Editing a nanobody against a Sphingomonadaceae endonuclease domain-containing protein

Target sequence: MTLPEGLLWQALRQRPNGFKFRRQHPAGIYILDFYCAVVRLAIEVDGSSHDGPDALRHDAARTHWLTAQGVTVLRITAADILRDLPAVVDHIISHSQRLLPLHRSPCRGGMITSGTRQIAHVPPPAH

Starting nanobody: QVQLQESGGGLVQPGGSLRLSCAASGSISNIYTAGWYRQVPGKERELVATISKSGSPMFADSARGRFTISRGNAKNTVYLQMNNLKPEDTAVYYCWSAYFTSSVSFTWGQGTQVTVSS

Predicted complex (target, then binder):
């Protein structure tokens, strides 16, 4: 795990504002850097794994496929993490909070249950 | 609330060593990671090293192999041992801590000057 990823993980593993993130979460043929199931949010650290044109094509296909599965993808640069980790964490938590009403399990009779929205299984991509 | 007090900066010749200390006070049980940033005037600050609550260190590329980071026995103090110092290491060094209550918060010390010159 790279230094930027490690820094971000140390913050996210604390479950800030109650949000649970998982590290290295499988999704089809992809491995997500971080994933919060309750809001179906993937966090991807750019500059942590690939360079060049092939990486850019792969990233676009990955994002398109994840979006089709109902996963929101938030990309964070390694440089921003190293420069201003507090701002990055605040950004992630604010984004998660904005997504939360869209993904909470509906309550019949007005009671909100614990969110169980998760990628229990993300179908493999068609080729 | 966490408060940090740094010490150990100074003037040193290239190739020399310095040990920076950071003492934390206040709600220190909530600290889950600590470390050091540095800043050259007019440039953005950069991370130097971190140490988790369990003692696992992480280093920026510029520090790897030359610097070590550790906790004191009382666990309220973090040390940065800097060896083989170079003029490029000249900066103000800030201790920082990340702590968690219901959200993640950060605090910085006042900074200590490290100057590496012949």
């Amino acid at each position: 795990m790279t230094l930027p990823e490690g820094l971000l993980w140390q913050a996210l593993r604390q479950r800030p504002n109650g949000f649970k993130f998982r590290r290295q979460h499988p999704a089809g043929i992809y491995i997500l850097d971080f994933y919060c199931a309750v809001v179906r949010l993937a966090i991807e650290v750019d500059g942590s794994s690939h360079d060049g044109p092939d990486a850019l094509r792969h990233d676009a296909a990955r994002t398109h496929w994840l979006t089709a599965q109902g996963v929101t993808v938030l990309r964070i640069t390694a440089a921003d993490i190293l420069r201003d980790l507090p701002a990055v964490v605040d950004h992630i938590i604010s984004h998660s909070q904005r997504l939360l009403p869209l993904h909470r399990s509906p309550c019949r009779g007005g009671m909100i249950t614990s969110g169980t929205r998760q990628i229990a299984h993300v179908p493999p991509p068609a080729h | 609330q966490v408060q940090l007090q740094e010490s150990g900066g100074g003037l040193v010749q290239p190739g020399g060593s310095l040990r920076l200390s950071c003492a934390a006070s206040g709600s220190i049980s909530n600290i889950y990671t600590a470390g050091w940033y540095r800043q050259v005037p007019g440039k953005e600050r950069e991370l130097v090293a971190t140490i988790s609550k369990s003692g696992s260190p992480m280093f920026a590329d510029s520090a790897r192999g030359r610097f070590t980071i550790s906790r004191g026995n009382a666990k309220n103090t973090v040390y940065l041992q800097m060896n083989n110092l170079k003029p490029e290491d000249t900066a103000v060094y800030y201790c920082w801590s990340a702590y968690f209550t219901s959200s993640v918060s950060f605090t910085w010390g006042q900074g200590t000057q490290v100057t590496v010159s012949s």

The site on this endonuclease domain-containing protein comprised a helical face running from Leu3 to Gln14, the following loop with Pro16 and Asn17, and a largely helical stretch from Leu82 to Val89. The starting nanobody met it with all three CDRs and several framework residues. Nanobody numbering is sequential along the chain. All structures and binding changes were computed, and none was checked by experiment.

The first mutant combined T33L in CDR1 with A98L and V104I in CDR3. Thr33 and Ala98 had no steady contacts, while Val104 touched target Ala11 and Val89. Predicted affinity rose, making this the running best. In a shifted pose, Leu33 met target Gln10 and Ala11, Leu98 met Pro86 and Val89, and Ile104 reached Ile93. The larger aliphatic side chains probably buried more nonpolar surface, though their contributions could not be separated.

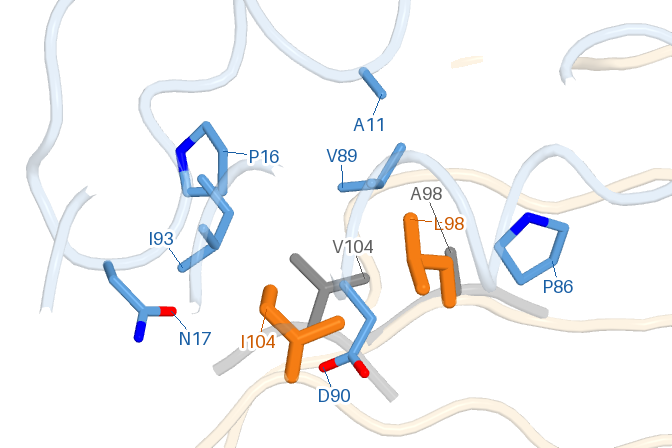
V104I and A98L near target Pro86, Val89 and Ile93, with the old binder laid onto the new pose (old side chains gray, new orange, target blue). Here and below, any dashes link polar atoms that lie close in one sampled model; a bond that most other predictions lack is treated as absent in the text.

Y32W, L33F and I51Q came next. Tyr32 lay against target Gln14 and Pro16, Leu33 against Gln10 and Ala11, and Ile51 had no steady partner. The mutant ranked far worse and could not be placed reliably. Bulkier rings in CDR1 may have crowded the helix.

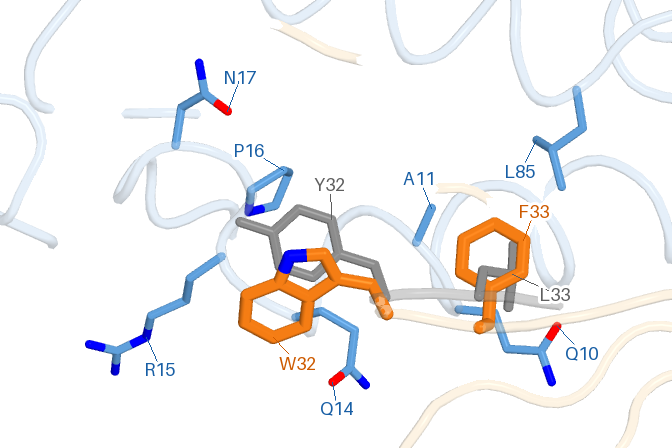
Y32W and L33F laid onto the earlier pose, near target Gln10, Ala11 and Gln14.

L33Y, T50M and F100Y changed the same leucine, a CDR2 threonine that touched target Leu7 and hydrogen-bonded to Gln10, and a CDR3 phenylalanine beside target Asn17. Predicted affinity fell sharply, again without a dependable pose. Both this mutant and the previous one put a ring at position 33, suggesting limited room there.

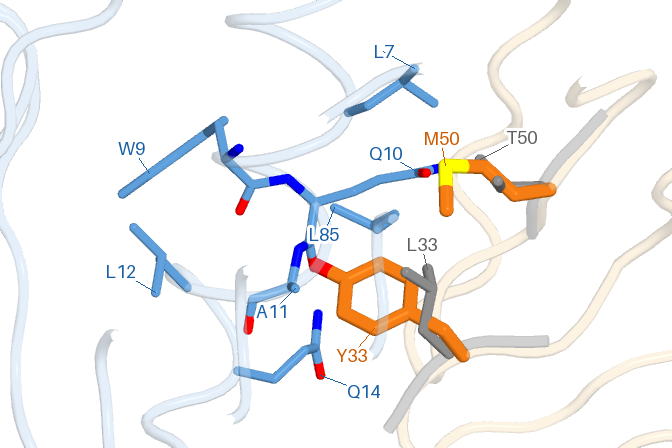
L33Y and T50M laid onto the earlier pose, near target Leu7, Gln10 and Ala11.

N30G, Y32V and F106Q replaced an asparagine without steady contacts, the tyrosine on target Gln14 and Pro16, and a CDR3 phenylalanine on target Pro86. This mutant ranked far better and became the running best. The pose shifted: Val32 met target Gln10 and Gln14, and Gln106 kept Pro86 while hydrogen-bonding to Asp84. Gly30 remained unengaged, and framework Leu47 gained target Leu3 and Leu82. A closer fit and the new hydrogen bond plausibly outweighed losing the salt bridge from binder Arg45 to Asp84.

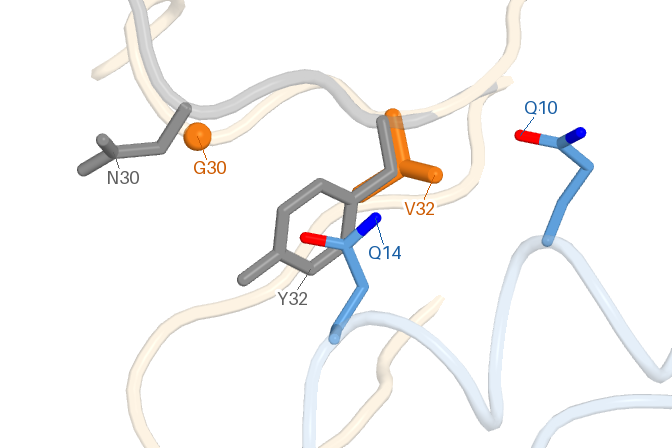
Y32V and N30G with target Gln10 and Gln14, the old binder laid onto the new pose.

In the mutant F59Y, S103L and I104Y, the outgoing Phe59 had grazed target Leu3 and Ser103 had grazed Asn17, while Ile104 had nestled among Ala11, Gln14, Pro86 and Val89. Predicted affinity decreased. Tyr104 hydrogen-bonded to the Ala11 backbone but lost Gln14. The ring may have displaced CDR3, since the backbone hydrogen bond from binder Ser102 to target Asn17 and the Gln106 bond to Asp84 both vanished.

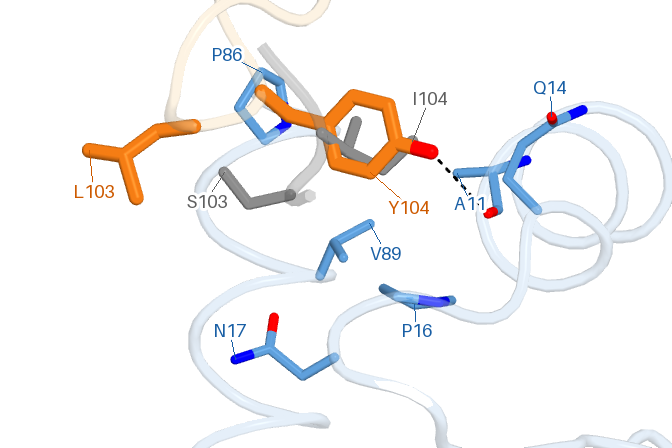
I104Y and S103L near target Ala11, Asn17, Pro86 and Val89.

T50I, F59L and S105G altered residues that only brushed target Leu7, Leu3 and Pro86, respectively. The mutant ranked worse. Ile50 settled against Leu3 and Leu7, but binder Leu47 lost Leu7 and the Ser102 backbone bond broke. The isoleucine seemingly competed for surface already covered.

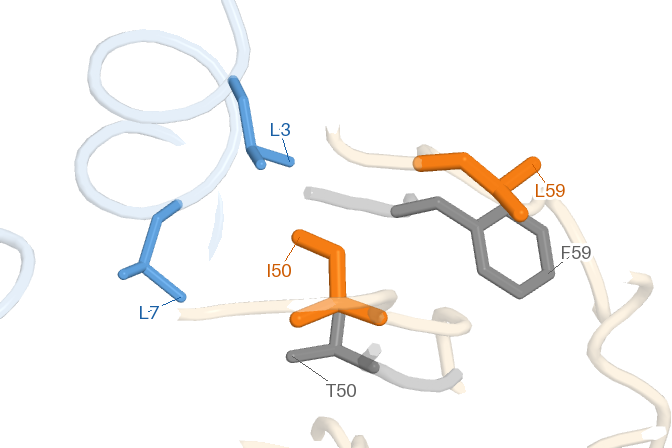
T50I and F59L with target Leu3 and Leu7.

Next were S52R, F100Y and S105N. Ser52 skimmed target Gln10, Phe100 rested on Gln14, and Ser105 skimmed Pro86. Predicted affinity fell. Asn105 leaned on Pro86, but Arg52 approached target Arg13, Tyr100 made only light contact, and the Ser102 bond was lost. Repulsion between the arginines was a likely contributor.

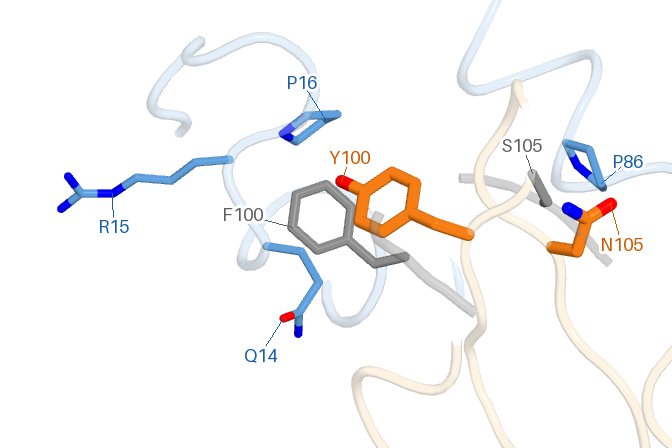
F100Y and S105N near target Gln14, Pro16 and Pro86.

F59L, I104V and S105R changed the isoleucine between the target helices and the marginal contacts with target Leu3 and Pro86. Predicted affinity was essentially unchanged, and the running best stayed. Val104 gave up Gln14 but kept Ala11, Pro86 and Val89, while binder Phe100 gained target Pro16. Positions 59 and 105 remained peripheral, which probably explained their tolerance.

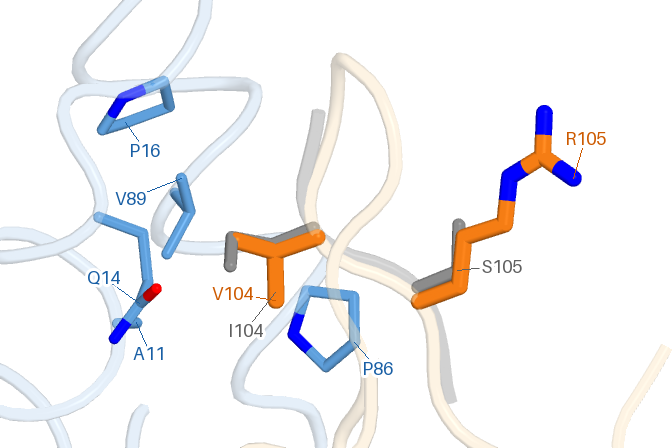
I104V and S105R near target Ala11, Pro86 and Val89.

V32N, F100A and I104G edited three residues that all touched target Gln14, with Val32 also on Gln10 and Ile104 spanning the helices. The mutant ranked far worse. Asn32 and Ala100 hardly reached Gln14, Gly104 held nothing steadily, and the pose shifted. Removing so much nonpolar bulk probably left the site underfilled.

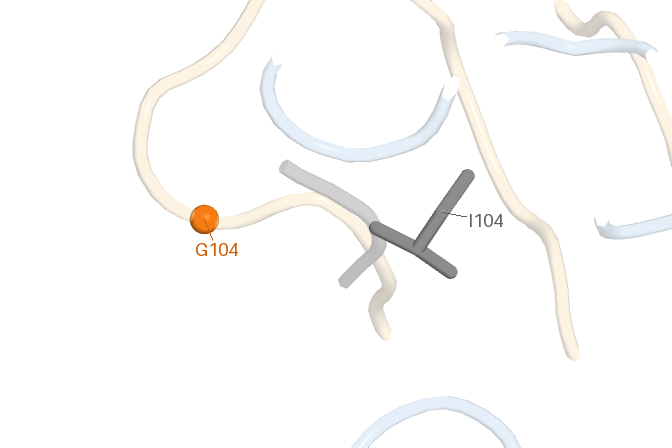
I104G, with the old binder laid onto the new pose and no target residue close enough to draw.

T50I, S102N and I104T involved the light contact with target Leu7, the backbone bond to Asn17 and the contacts around Val89. Predicted affinity decreased. Ile50 again took Leu7 as Leu47 lost it, Asn102 disengaged, and Thr104 retained only target Pro86. Threonine resembles valine in shape, so its hydroxyl may have suited this nonpolar patch poorly.

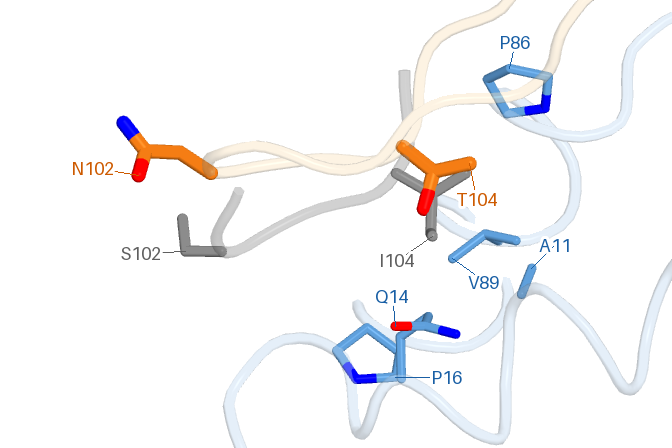
I104T and S102N near target Ala11, Pro86 and Val89.

L33G, F100V and S102Y replaced residues engaging target Gln10, Gln14 and Asn17, respectively. Predicted affinity fell steeply. The nanobody adopted a different pose, with Val100 and Tyr102 at target His64 and Gly33 faintly touching Leu56. The original site had apparently lost too many anchors.

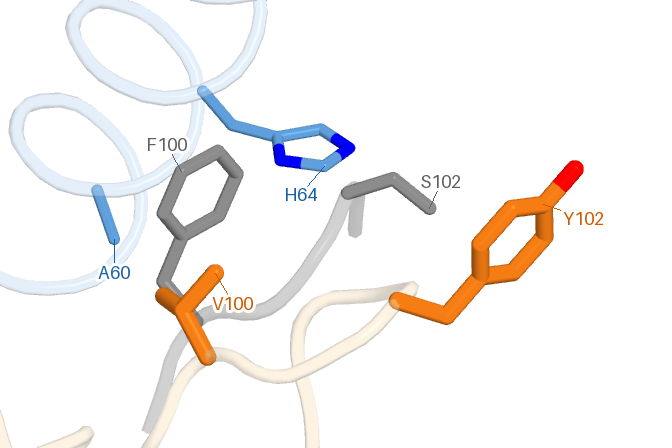
F100V and S102Y with target Ala60 and His64, the old binder laid onto the new pose.

V32H, L33T and L98M followed. Val32 and Leu33 shared target Gln10, and Leu98 lay on target Leu85 and Pro86. The mutant ranked far worse. His32 kept only Gln14, Thr33 scarcely reached Gln10, and Met98 traded Pro86 for Gln10 and Ala11. The Ser102 bond also went. More polar CDR1 residues and a longer, flexible side chain at 98 probably fitted less snugly.

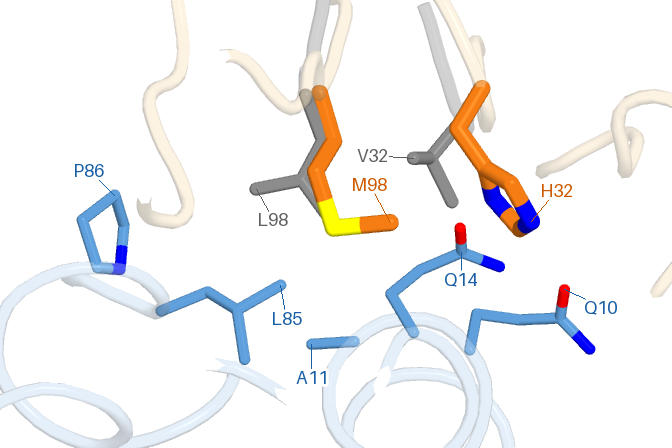
L98M and V32H near target Gln10, Gln14, Leu85 and Pro86.

F59N, L98N and I104V altered the slight contact with target Leu3 and the aliphatic pair flanking Pro86. Predicted affinity decreased greatly, and no trustworthy pose emerged. Since Val104 had been tolerated once, suspicion fell mainly on the polar Asn98 facing nonpolar surface, though Asn59 could have contributed.

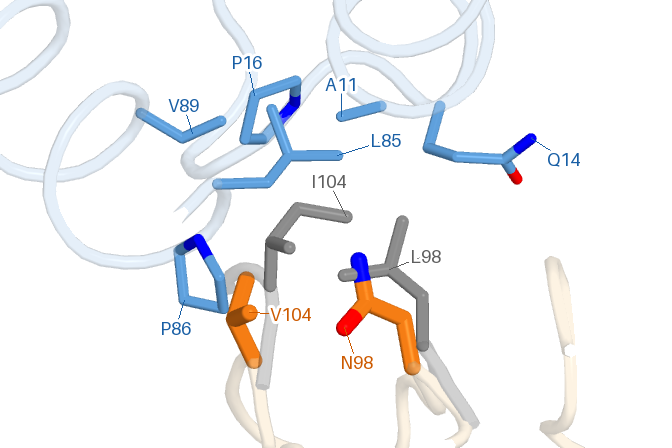
I104V and L98N laid onto the earlier pose, near target Leu85, Pro86 and Val89.

S102L, S105H and Q106E were made where Ser102 bonded to target Asn17, Ser105 brushed Pro86, and Gln106 bonded to Asp84. The mutant ranked far worse. Leu102 preserved the backbone bond and His105 disengaged, while Glu106 put a negative charge beside Asp84. Turning a hydrogen bond into repulsion was the likeliest cause.

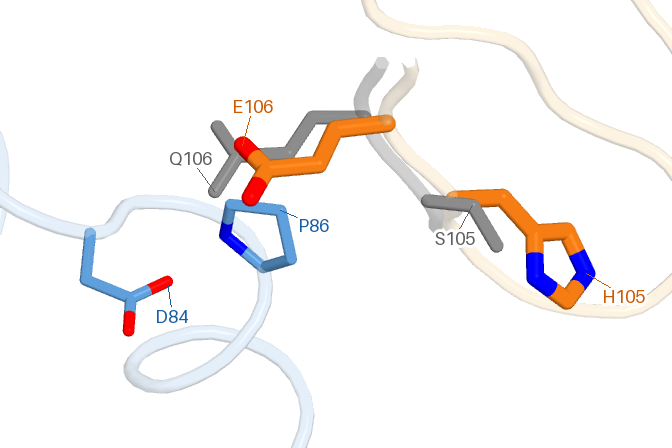
Q106E and S105H with target Asp84 and Pro86.

M58L, I104V and Q106A changed the CDR2 methionine covering target Leu3, Gly6 and Leu7, the isoleucine between the helices, and the partner of Asp84. Predicted affinity fell. In a shifted pose, Leu58 exchanged target Leu3 for Gln10, Val104 slid toward Asp90 and Ile93, and Ala106 kept only Pro86. Losing the hydrogen bond and the hold on Leu3 may both have mattered.

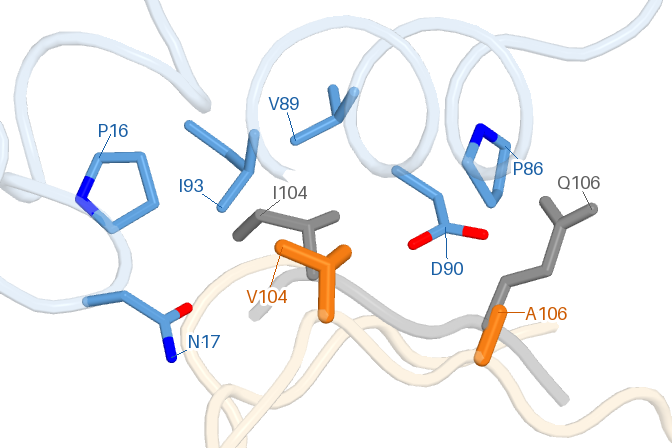
I104V and Q106A near target Pro86, Val89 and Ile93, with the old binder laid onto the new pose.

L33I, F59Y and I104N replaced the residues on target Gln10, near Leu3 and among Ala11, Pro86 and Val89. The mutant ranked far worse. Ile33 added Ala11, but Asn104 left its nonpolar neighbours to hydrogen-bond with target Asp90, and the Ser102 bond broke. The new polar contact apparently could not repay the lost packing.

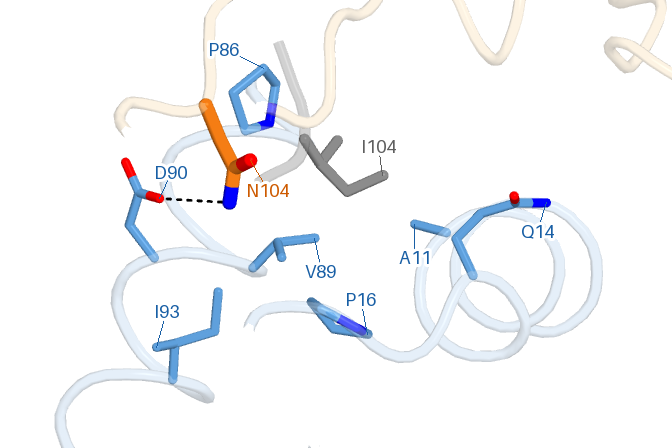
I104N near target Ala11, Pro86, Val89 and Asp90.

F59M, L98W and F100T edited the side chains near target Leu3, on Leu85 and Pro86, and on Gln14. Predicted affinity fell markedly. Trp98 moved to target Ala11, Pro16 and Val89, Thr100 disengaged, and framework Tyr37 lost its hydrogen bond to the target Leu82 backbone. The large indole may have forced the accompanying shift in pose.

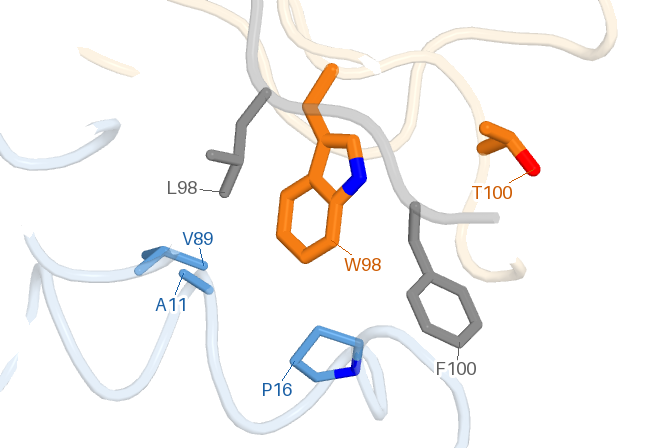
L98W and F100T with target Ala11, Pro16 and Val89, the old binder laid onto the new pose.

The overall best was the fourth mutant, carrying N30G, Y32V, T33L, A98L, V104I and F106Q. It ranked far better than the start, with a confidently predicted interface.

Final nanobody: QVQLQESGGGLVQPGGSLRLSCAASGSISGIVLAGWYRQVPGKERELVATISKSGSPMFADSARGRFTISRGNAKNTVYLQMNNLKPEDTAVYYCWSLYFTSSISQTWGQGTQVTVSS

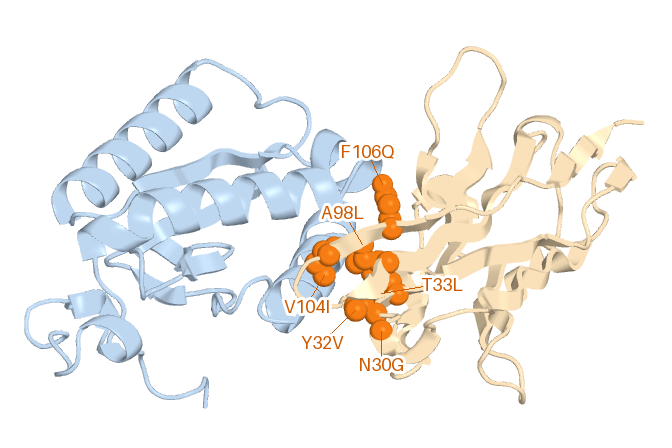
The final complex, with the target pale blue, the binder pale orange and side chains that differ from the start as orange spheres.

Although edits were always grouped, the predictions favored medium aliphatic side chains at the centre: binder Val32 and Leu33 against target Gln10, Leu98 on Leu85 and Pro86, and isoleucine, or possibly valine, at 104 among Ala11, Pro86 and Val89. Around these, they favored keeping binder Leu47 and Met58 over target Leu3 and Leu7, Phe100 on Gln14, and hydrogen bonds from Tyr37 to the Leu82 backbone, from the backbone at 102 to Asn17, and from a neutral Gln106 to Asp84. They disfavored rings, polar groups or glycine at the central positions, isoleucine at 50, positive charge near target Arg13 and negative charge near Asp84.